# Substitutions in a nanobody against a Sphingobacterium fasciclin domain-containing protein

The target was a fasciclin domain-containing protein from Sphingobacterium.

Target sequence: MKKIIFNSKKILFLGLSIFALLASCAKDDYYIDGGLANPHFDGTMLEYFDSKPRQFDTIAQIIRLAEMEEIFSTGDITFFAPSDDCIKRFIGTINTDGLNRDLYNSLLDTIVNLSDVSPEIWQAYLTPLIFKSKKLLADYPQVDFNLLNVHGGQNYISEWQTVSNIGVVFNDAVSADGKSVLKYLGYRQLNFTPFYANSATIDNNNTIPVASSDIQPTNGAVHVLDYTRRDRTIRLTYEIRQLIFDSKR

Starting nanobody, numbered sequentially like the target: EVQLVESGGGVVQPGRSLRLSCAASGFTFRIHVMHWVRQAPGKGLEWIGWINFLGQTDYNPSLKSLVTISRDDSTNTLYLQMNSLRAEDTAIYYCARIRFFLGPDSSDYWGKGTLVTVSS

Computed backbone of the complex, before any changes:
Amino acid sequence: MKKIIFNSKKILFLGLSIFALLASCAKDDYYIDGGLANPHFDGTMLEYFDSKPRQFDTIAQIIRLAEMEEIFSTGDITFFAPSDDCIKRFIGTINTDGLNRDLYNSLLDTIVNLSDVSPEIWQAYLTPLIFKSKKLLADYPQVDFNLLNVHGGQNYISEWQTVSNIGVVFNDAVSADGKSVLKYLGYRQLNFTPFYANSATIDNNNTIPVASSDIQPTNGAVHVLDYTRRDRTIRLTYEIRQLIFDSKR
Amino acid sequence: EVQLVESGGGVVQPGRSLRLSCAASGFTFRIHVMHWVRQAPGKGLEWIGWINFLGQTDYNPSLKSLVTISRDDSTNTLYLQMNSLRAEDTAIYYCARIRFFLGPDSSDYWGKGTLVTVSS
Repeated sequence: MKKIIFNSKKILFLGLSIFALLASCAKDDYYIDGGLANPHFDGTMLEYFDSKPRQFDTIAQIIRLAEMEEIFSTGDITFFAPSDDCIKRFIGTINTDGLNRDLYNSLLDTIVNLSDVSPEIWQAYLTPLIFKSKKLLADYPQVDFNLLNVHGGQNYISEWQTVSNIGVVFNDAVSADGKSVLKYLGYRQLNFTPFYANSATIDNNNTIPVASSDIQPTNGAVHVLDYTRRDRTIRLTYEIRQLIFDSKR
Repeated sequence: EVQLVESGGGVVQPGRSLRLSCAASGFTFRIHVMHWVRQAPGKGLEWIGWINFLGQTDYNPSLKSLVTISRDDSTNTLYLQMNSLRAEDTAIYYCARIRFFLGPDSSDYWGKGTLVTVSS
């Protein structure tokens, strides 16, 4: 009985590896392969971002502008980190959809430097993504968006006292012969749903999948958000846009 | 300097409703989490609830059906709506700016409070 369950774990690992490779064509920076990525980083969370300037130079600058170096250097936290590409799309240019085109069309000063945004607004951007205590993917409950009454994830309160749902999607696997779907035996993926006002509704439109999970600096865990599922899943970012826009009037 | 000034207290009859106000100055009100706390005569502090910059609220479970916290960011004003008041709701009501994480200006700030007396 237990040995049969152990053999099912081997099938699970094989299925997970196959799906991880297919998924990693878009998200390969943080998957565990032993040679290219190490989930453990021998340094603080802020040092981790400094060591990866191609992906996290913008986040590292924002942490410093927000005067939050201490939290990212000495805390025991979990951080759901936006990528630099997400932040660049959020700000945009006068020629692209984004904050700067809205500012330009409203005859307001655009964001030329990250320091054009006040430290307090950058704090409001970062702190909803920061949670007390280190938590890894395995520490979060299951979420199934087609079965929320059974697998609804869990609501968590951030360091800015904002509410988000966090849960793990258990993807289906395909059998080795390609003919059977094995429910919940595929790869695991964290999903992050920031709430707005007193809404507690989650769905595929307001949920942000994690592209890379379980990055482990010395002071906690980093989970990198994938904002490529865009319009409706960036509700928190929309509120930050409105704060910046109003500060320019 | 951070200032919080509560108003709207007074004597009310049981079963009535009352709205308290808290005028805030000396900080960027719009981005801060704000709290209401009360202290009944001879008792400790009792947390009522908070409201964040996204408009999300959380309440003491024993009070949740009786209170509503709101904010007006255009006037820097925090509100507490209380319904179906009882004699046990007699207390000094405080608004507060409380931060739970270490960052610049992590100090707690409290108003002087406003007295609500519920009596028939």

All structures and binding outcomes here were computed, not measured.

## Candidate 1: L54K

When L54K was introduced into the starting design, the first baseline, predicted binding declined. L54 in CDR2 had rested against target T162, L236 and E239, with a backbone hydrogen bond to A197. The variant could not be placed reliably, but a charged lysine may have suited this partly hydrophobic spot poorly.

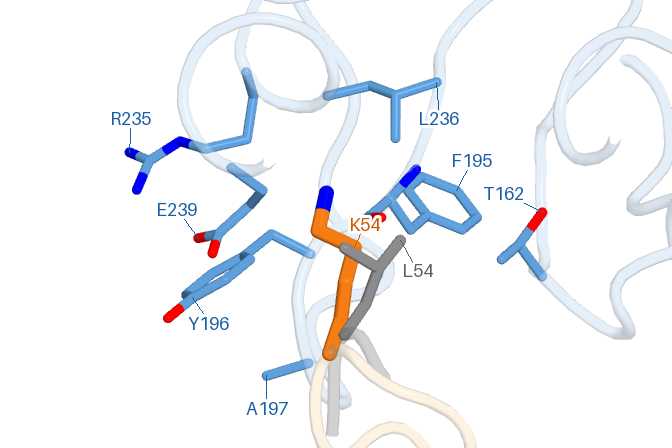
L54K overlaid on the earlier pose near target T162, L236 and E239, with the old side chain gray, the new one orange and target residues blue. Only one of the repeated predictions is pictured each time, with dashes for its possible hydrogen bonds; a bond that most other predictions lack is treated as absent in the text.

## Candidate 2: Q56I

With Q56I in place, the nanobody was predicted to bind more loosely. Q56 in CDR2 had hydrogen-bonded to the backbone of target V163, F195 and A197. Isoleucine has no amide to do that, a possible cost in this setting, though no dependable pose emerged to check it.

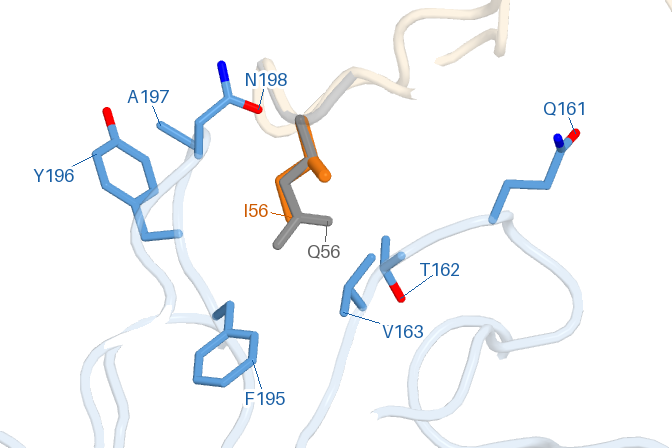
Q56I overlaid on the earlier pose beside target V163, F195 and A197.

## Candidate 3: I31V, V33A, G103L

Taking on I31V, V33A and G103L likely enhanced engagement, and this became the baseline. In CDR3, G103 had made no consistent contact, whereas leucine reached target M68 and W160. In CDR1, V31 kept isoleucine's contacts and also leaned on target W160, while A33 touched only Q161, giving up W160.

Binder H32 also met target W160, and binder I98 gained a backbone hydrogen bond to target Q161. Better burial of the tryptophan may have helped, but this candidate could not apportion the credit.

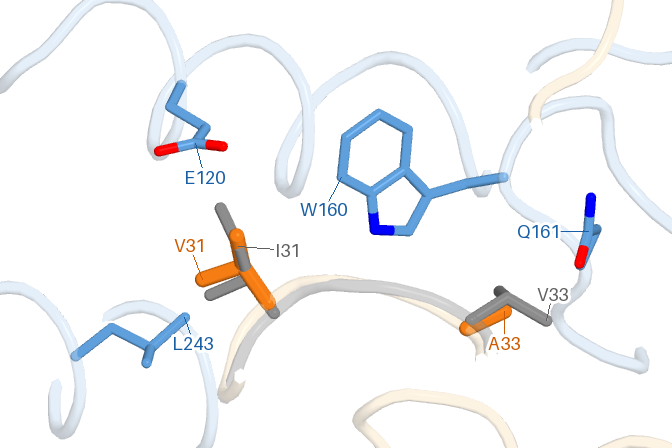
I31V and V33A near target E120, W160, Q161 and L243, with the old binder overlaid on the new pose.

## Candidate 4: F100N

Modelled with the target, the F100N variant seemed a weaker binder. F100 in CDR3 had lain across target S158, E159 and Q161; asparagine instead hydrogen-bonded to the E159 backbone and touched W160. The nanobody shifted, gaining contacts through its L102 and L103 but losing those of H32 and A33, along with the I98 hydrogen bond. The gains apparently did not cover the losses.

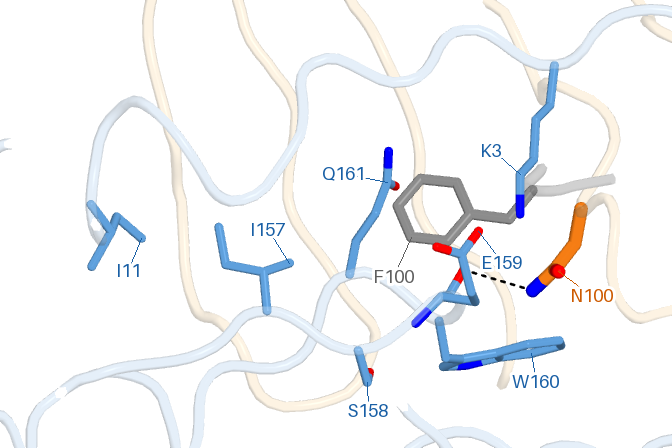
F100N beside target S158, E159, W160 and Q161.

## Candidate 5: D58N

When D58N was introduced, predicted binding held steady, and the baseline stayed. D58 in CDR2 had no consistent partner, and asparagine only grazed target I157, so the charge probably mattered little. Binder I98 lost its hydrogen bond to target Q161 without evident cost.

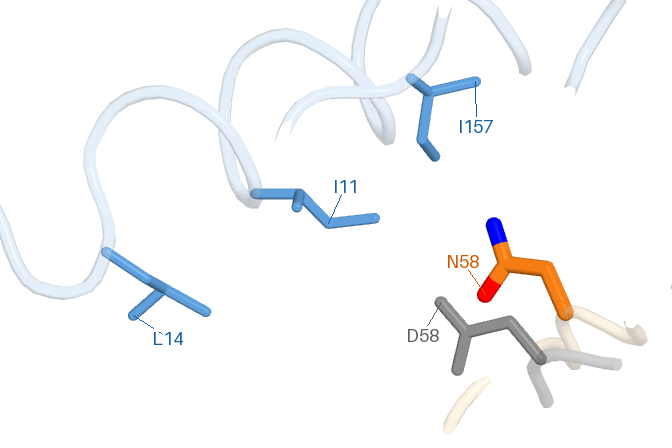
D58N with target I11, L14 and I157.

## Candidate 6: R30D, L102V

Once R30D and L102V were made, the nanobody was predicted to bind far more loosely, and its placement became uncertain. R30 in CDR1 had lain against target L243 and formed a salt bridge with D246, while binder L102 had touched target I71 and E159. An aspartate facing D246 could have been repelled, although the shorter valine may also have contributed.

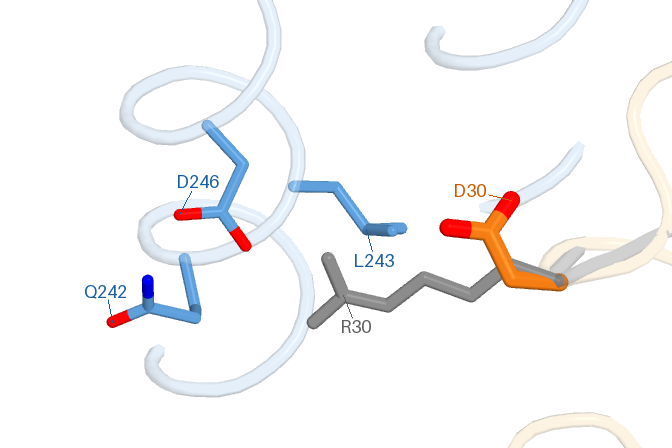
R30D overlaid on the earlier pose near target Q242, L243 and D246.

## Candidate 7: N52G, I98A

Taking on N52G and I98A likely impaired engagement severely. Both binder residues had hydrogen-bonded to target Q161, N52 through its side chain and I98 through its backbone; I98 had also touched target F6. No trustworthy pose remained. Losing the amide and the isoleucine's bulk may have loosened both loops, but the effects were not separated.

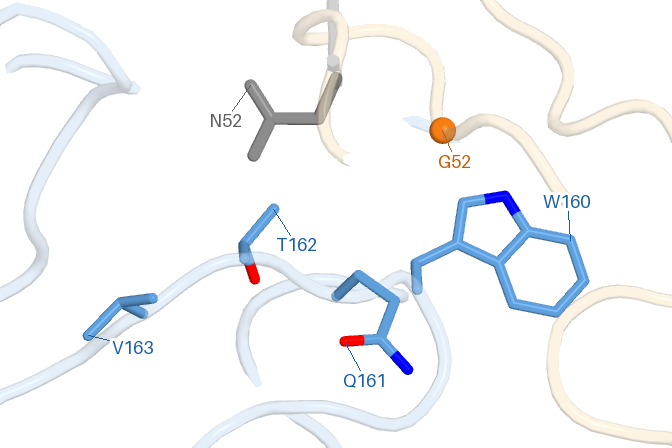
N52G beside target W160, Q161, T162 and V163.

## Candidate 8: W50M, F100I, L103I

The modelled variant with W50M, F100I and L103I seemed no different as a binder and was not kept. Binder M50 still touched target Q161. I100 traded target S158, E159 and Q161 for W160, while I103 traded target M68 and W160 for Q123. These hydrophobic replacements were apparently tolerated together, though gains and losses could have cancelled.

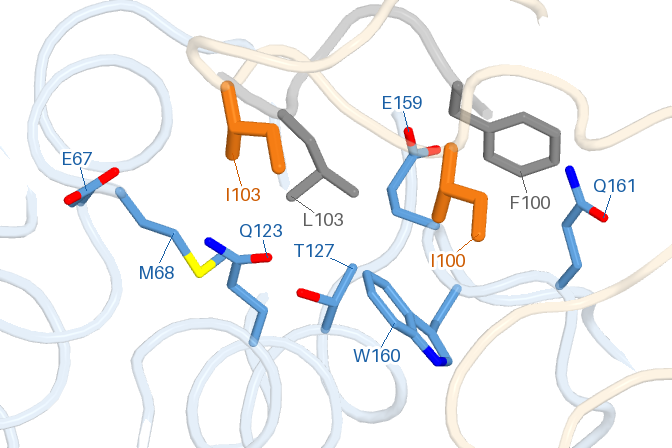
L103I and F100I among target M68, Q123, E159, W160 and Q161.

## Candidate 9: Q56M, F101S, P104G

When Q56M, F101S and P104G were introduced, predicted binding declined sharply. Binder Q56 had hydrogen-bonded to the backbone of target V163 and F195, P104 had touched target E67, and F101 had no stable contact in this baseline. Replacing proline with glycine may have made CDR3 too flexible, but without a credible pose the cause stayed open.

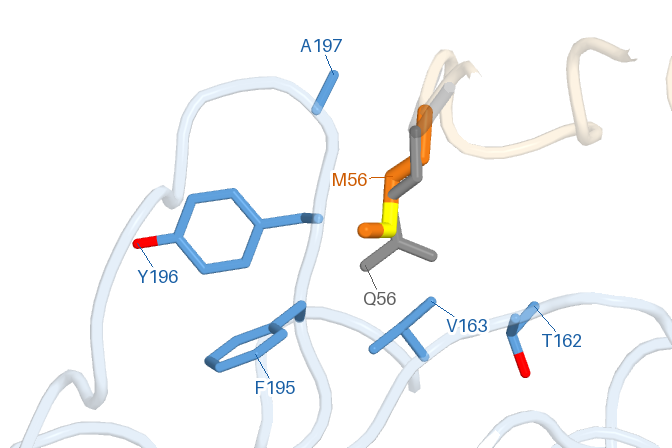
Q56M near target V163, F195 and A197.

## Candidate 10: V31I

Once V31I restored the original residue, the nanobody was predicted to bind more tightly, and this became the baseline. Both side chains touched target E120, W160 and L243, and the backbone hydrogen bond to W160 persisted, so the contacts alone did not explain the gain. Isoleucine's extra carbon perhaps filled the space better. Only V33A and G103L now differed from the start, so the progress belonged to that pair.

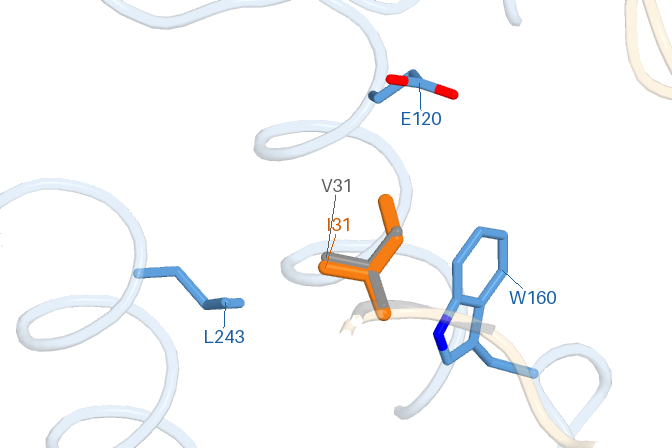
V31I among target E120, W160 and L243.

## Candidate 11: A33V, F101P, L103G

Taking on A33V, F101P and L103G likely impaired engagement greatly. Binder V33 still met target Q161. F101, which in this baseline lay against target I71, T127 and E159, became a proline touching W160. L103 had covered target M68, Q123 and W160, whereas glycine only brushed Q123.

The pose moved, and binder F53 picked up target A124 and P128, but binder I31 and H32 lost hold of target W160. Disrupted packing around that tryptophan was a plausible cause.

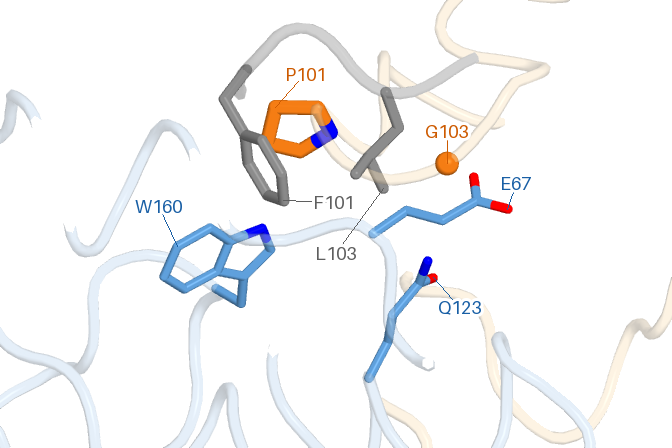
F101P and L103G near target E67, Q123 and W160, with the old binder overlaid on the new pose.

## Candidate 12: R30S, I31V

In the model, the variant with R30S and I31V seemed a much weaker binder and had no reliable placement. Binder R30 and I31 had both rested on target L243, with I31 also meeting target E120 and W160. Valine had already fared worse at position 31, and removing arginine's reach and charge probably added to the loss.

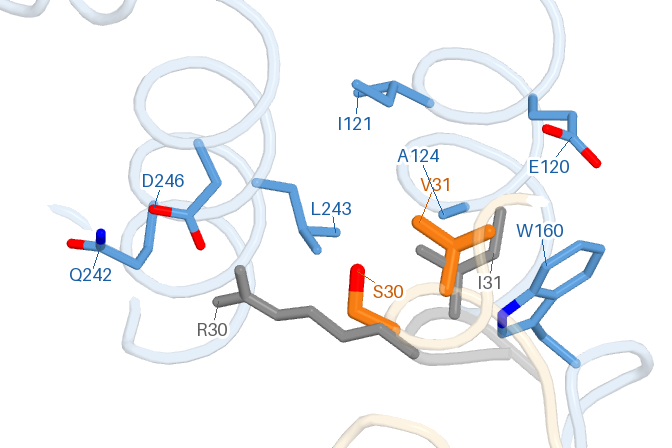
I31V and R30S near target E120, W160, L243 and D246.

## Candidate 13: F53Y, F100Q

When F53Y and F100Q were introduced, predicted binding fell steeply, leaving no convincing pose. F53 in CDR2 had sat against target W160 and T162, and binder F100 against target I157, E159 and Q161. Both substitutions added polar groups, which are costly to bury without partners, so either could have been responsible.

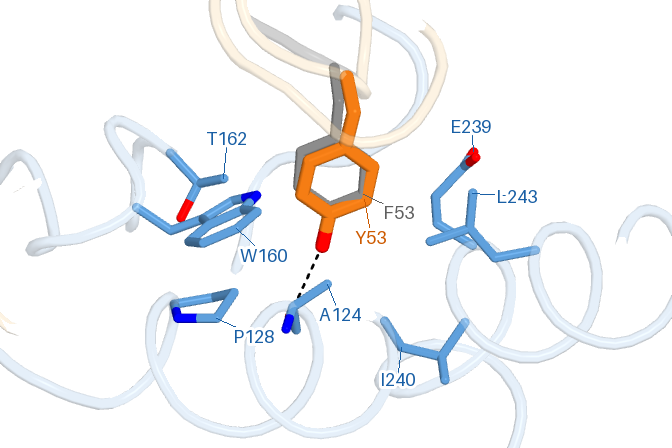
F53Y among target A124, P128, W160, T162 and I240.

## Candidate 14: Q56V, F101Y

With Q56V and F101Y in place, the nanobody was predicted to bind more tightly, and both entered the baseline. V56 gave up glutamine's hydrogen bonds and nestled against target F195 and Y196. Y101 made no lasting contact, whereas phenylalanine had touched target I71, T127 and E159. The pose shifted, bringing binder I31 against target A124.

Glutamine's bonds were therefore dispensable here. Valine may have fitted where the larger isoleucine and methionine did not, but the backgrounds differed, and tyrosine could have acted indirectly through the shape of CDR3.

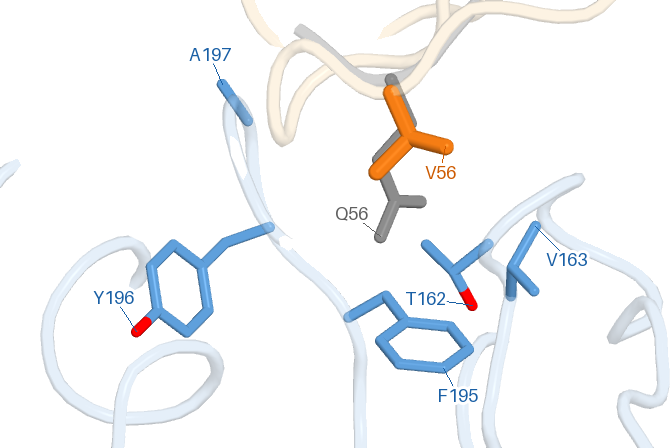
Q56V beside target V163, F195, Y196 and A197.

## Candidate 15: L54E, G55S

Taking on L54E and G55S likely impaired engagement badly, and the pose became uncertain. Binder L54 had contacted target T162, Y196, L236 and E239, while G55 skimmed target A197. Glutamate may have been repelled by E239, but since lysine also fared poorly, a need for hydrophobic packing explained both better. Serine could also have strained the CDR2 turn.

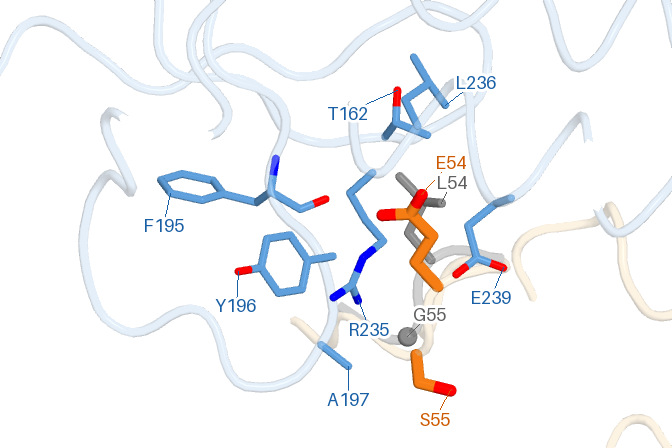
L54E and G55S overlaid on the earlier pose near target Y196, A197, L236 and E239.

## Candidate 16: R30L

Modelled in the complex, the R30L variant seemed a far weaker binder. Leucine preserved the contact with target L243 but could not form arginine's salt bridge to D246. As the only substitution, it pointed to that charge pairing as the probable reason arginine mattered.

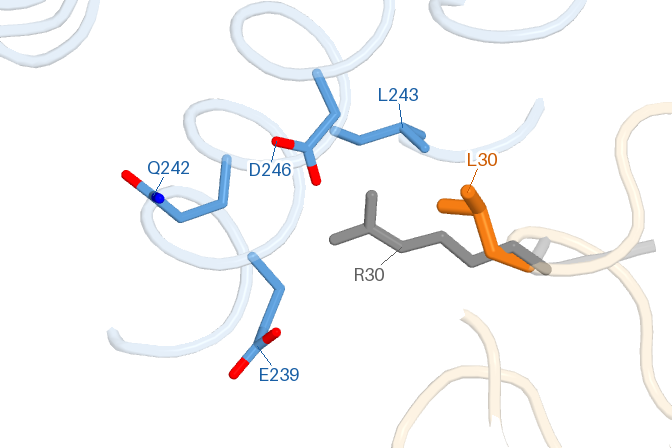
R30L beside target E239, Q242, L243 and D246.

## The best design and what the target favored

Candidate 14 was the best overall. Carrying V33A, Q56V, F101Y and G103L, it was predicted to bind far better than the start, with a confidently modelled interface.

Final sequence: EVQLVESGGGVVQPGRSLRLSCAASGFTFRIHAMHWVRQAPGKGLEWIGWINFLGVTDYNPSLKSLVTISRDDSTNTLYLQMNSLRAEDTAIYYCARIRFYLLPDSSDYWGKGTLVTVSS

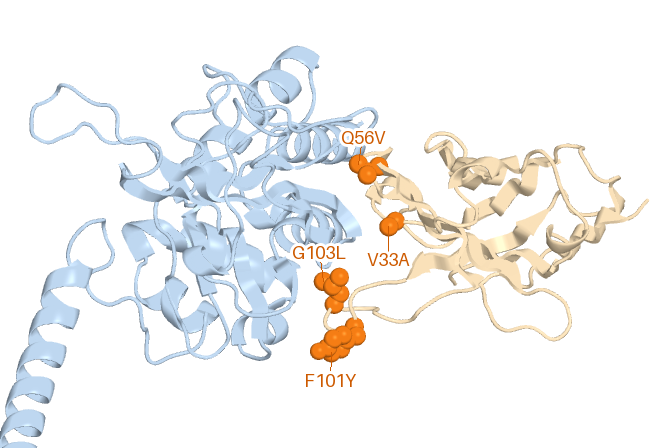
The final complex, with the target pale blue, the binder pale orange and side chains differing from the start as orange spheres.

The predictions favored surrounding target W160 with binder I31, H32, F53, R99 and L103, while binder H35, N52 and the I98 backbone hydrogen-bonded to target Q161. Single substitutions supported arginine at binder position 30 to pair with target D246, isoleucine over valine at 31, a hydrophobic leucine at 54 against target L236, and phenylalanine over asparagine at 100. A small alanine at 33 with leucine at 103, and valine at 56 with tyrosine at 101, were supported only as pairs.

The predictions disfavored replacing binder R30, putting either charge at 54, or placing a polar amide at 100. Glycine at 52, 103 or 104 also looked risky, although each of those substitutions came with others.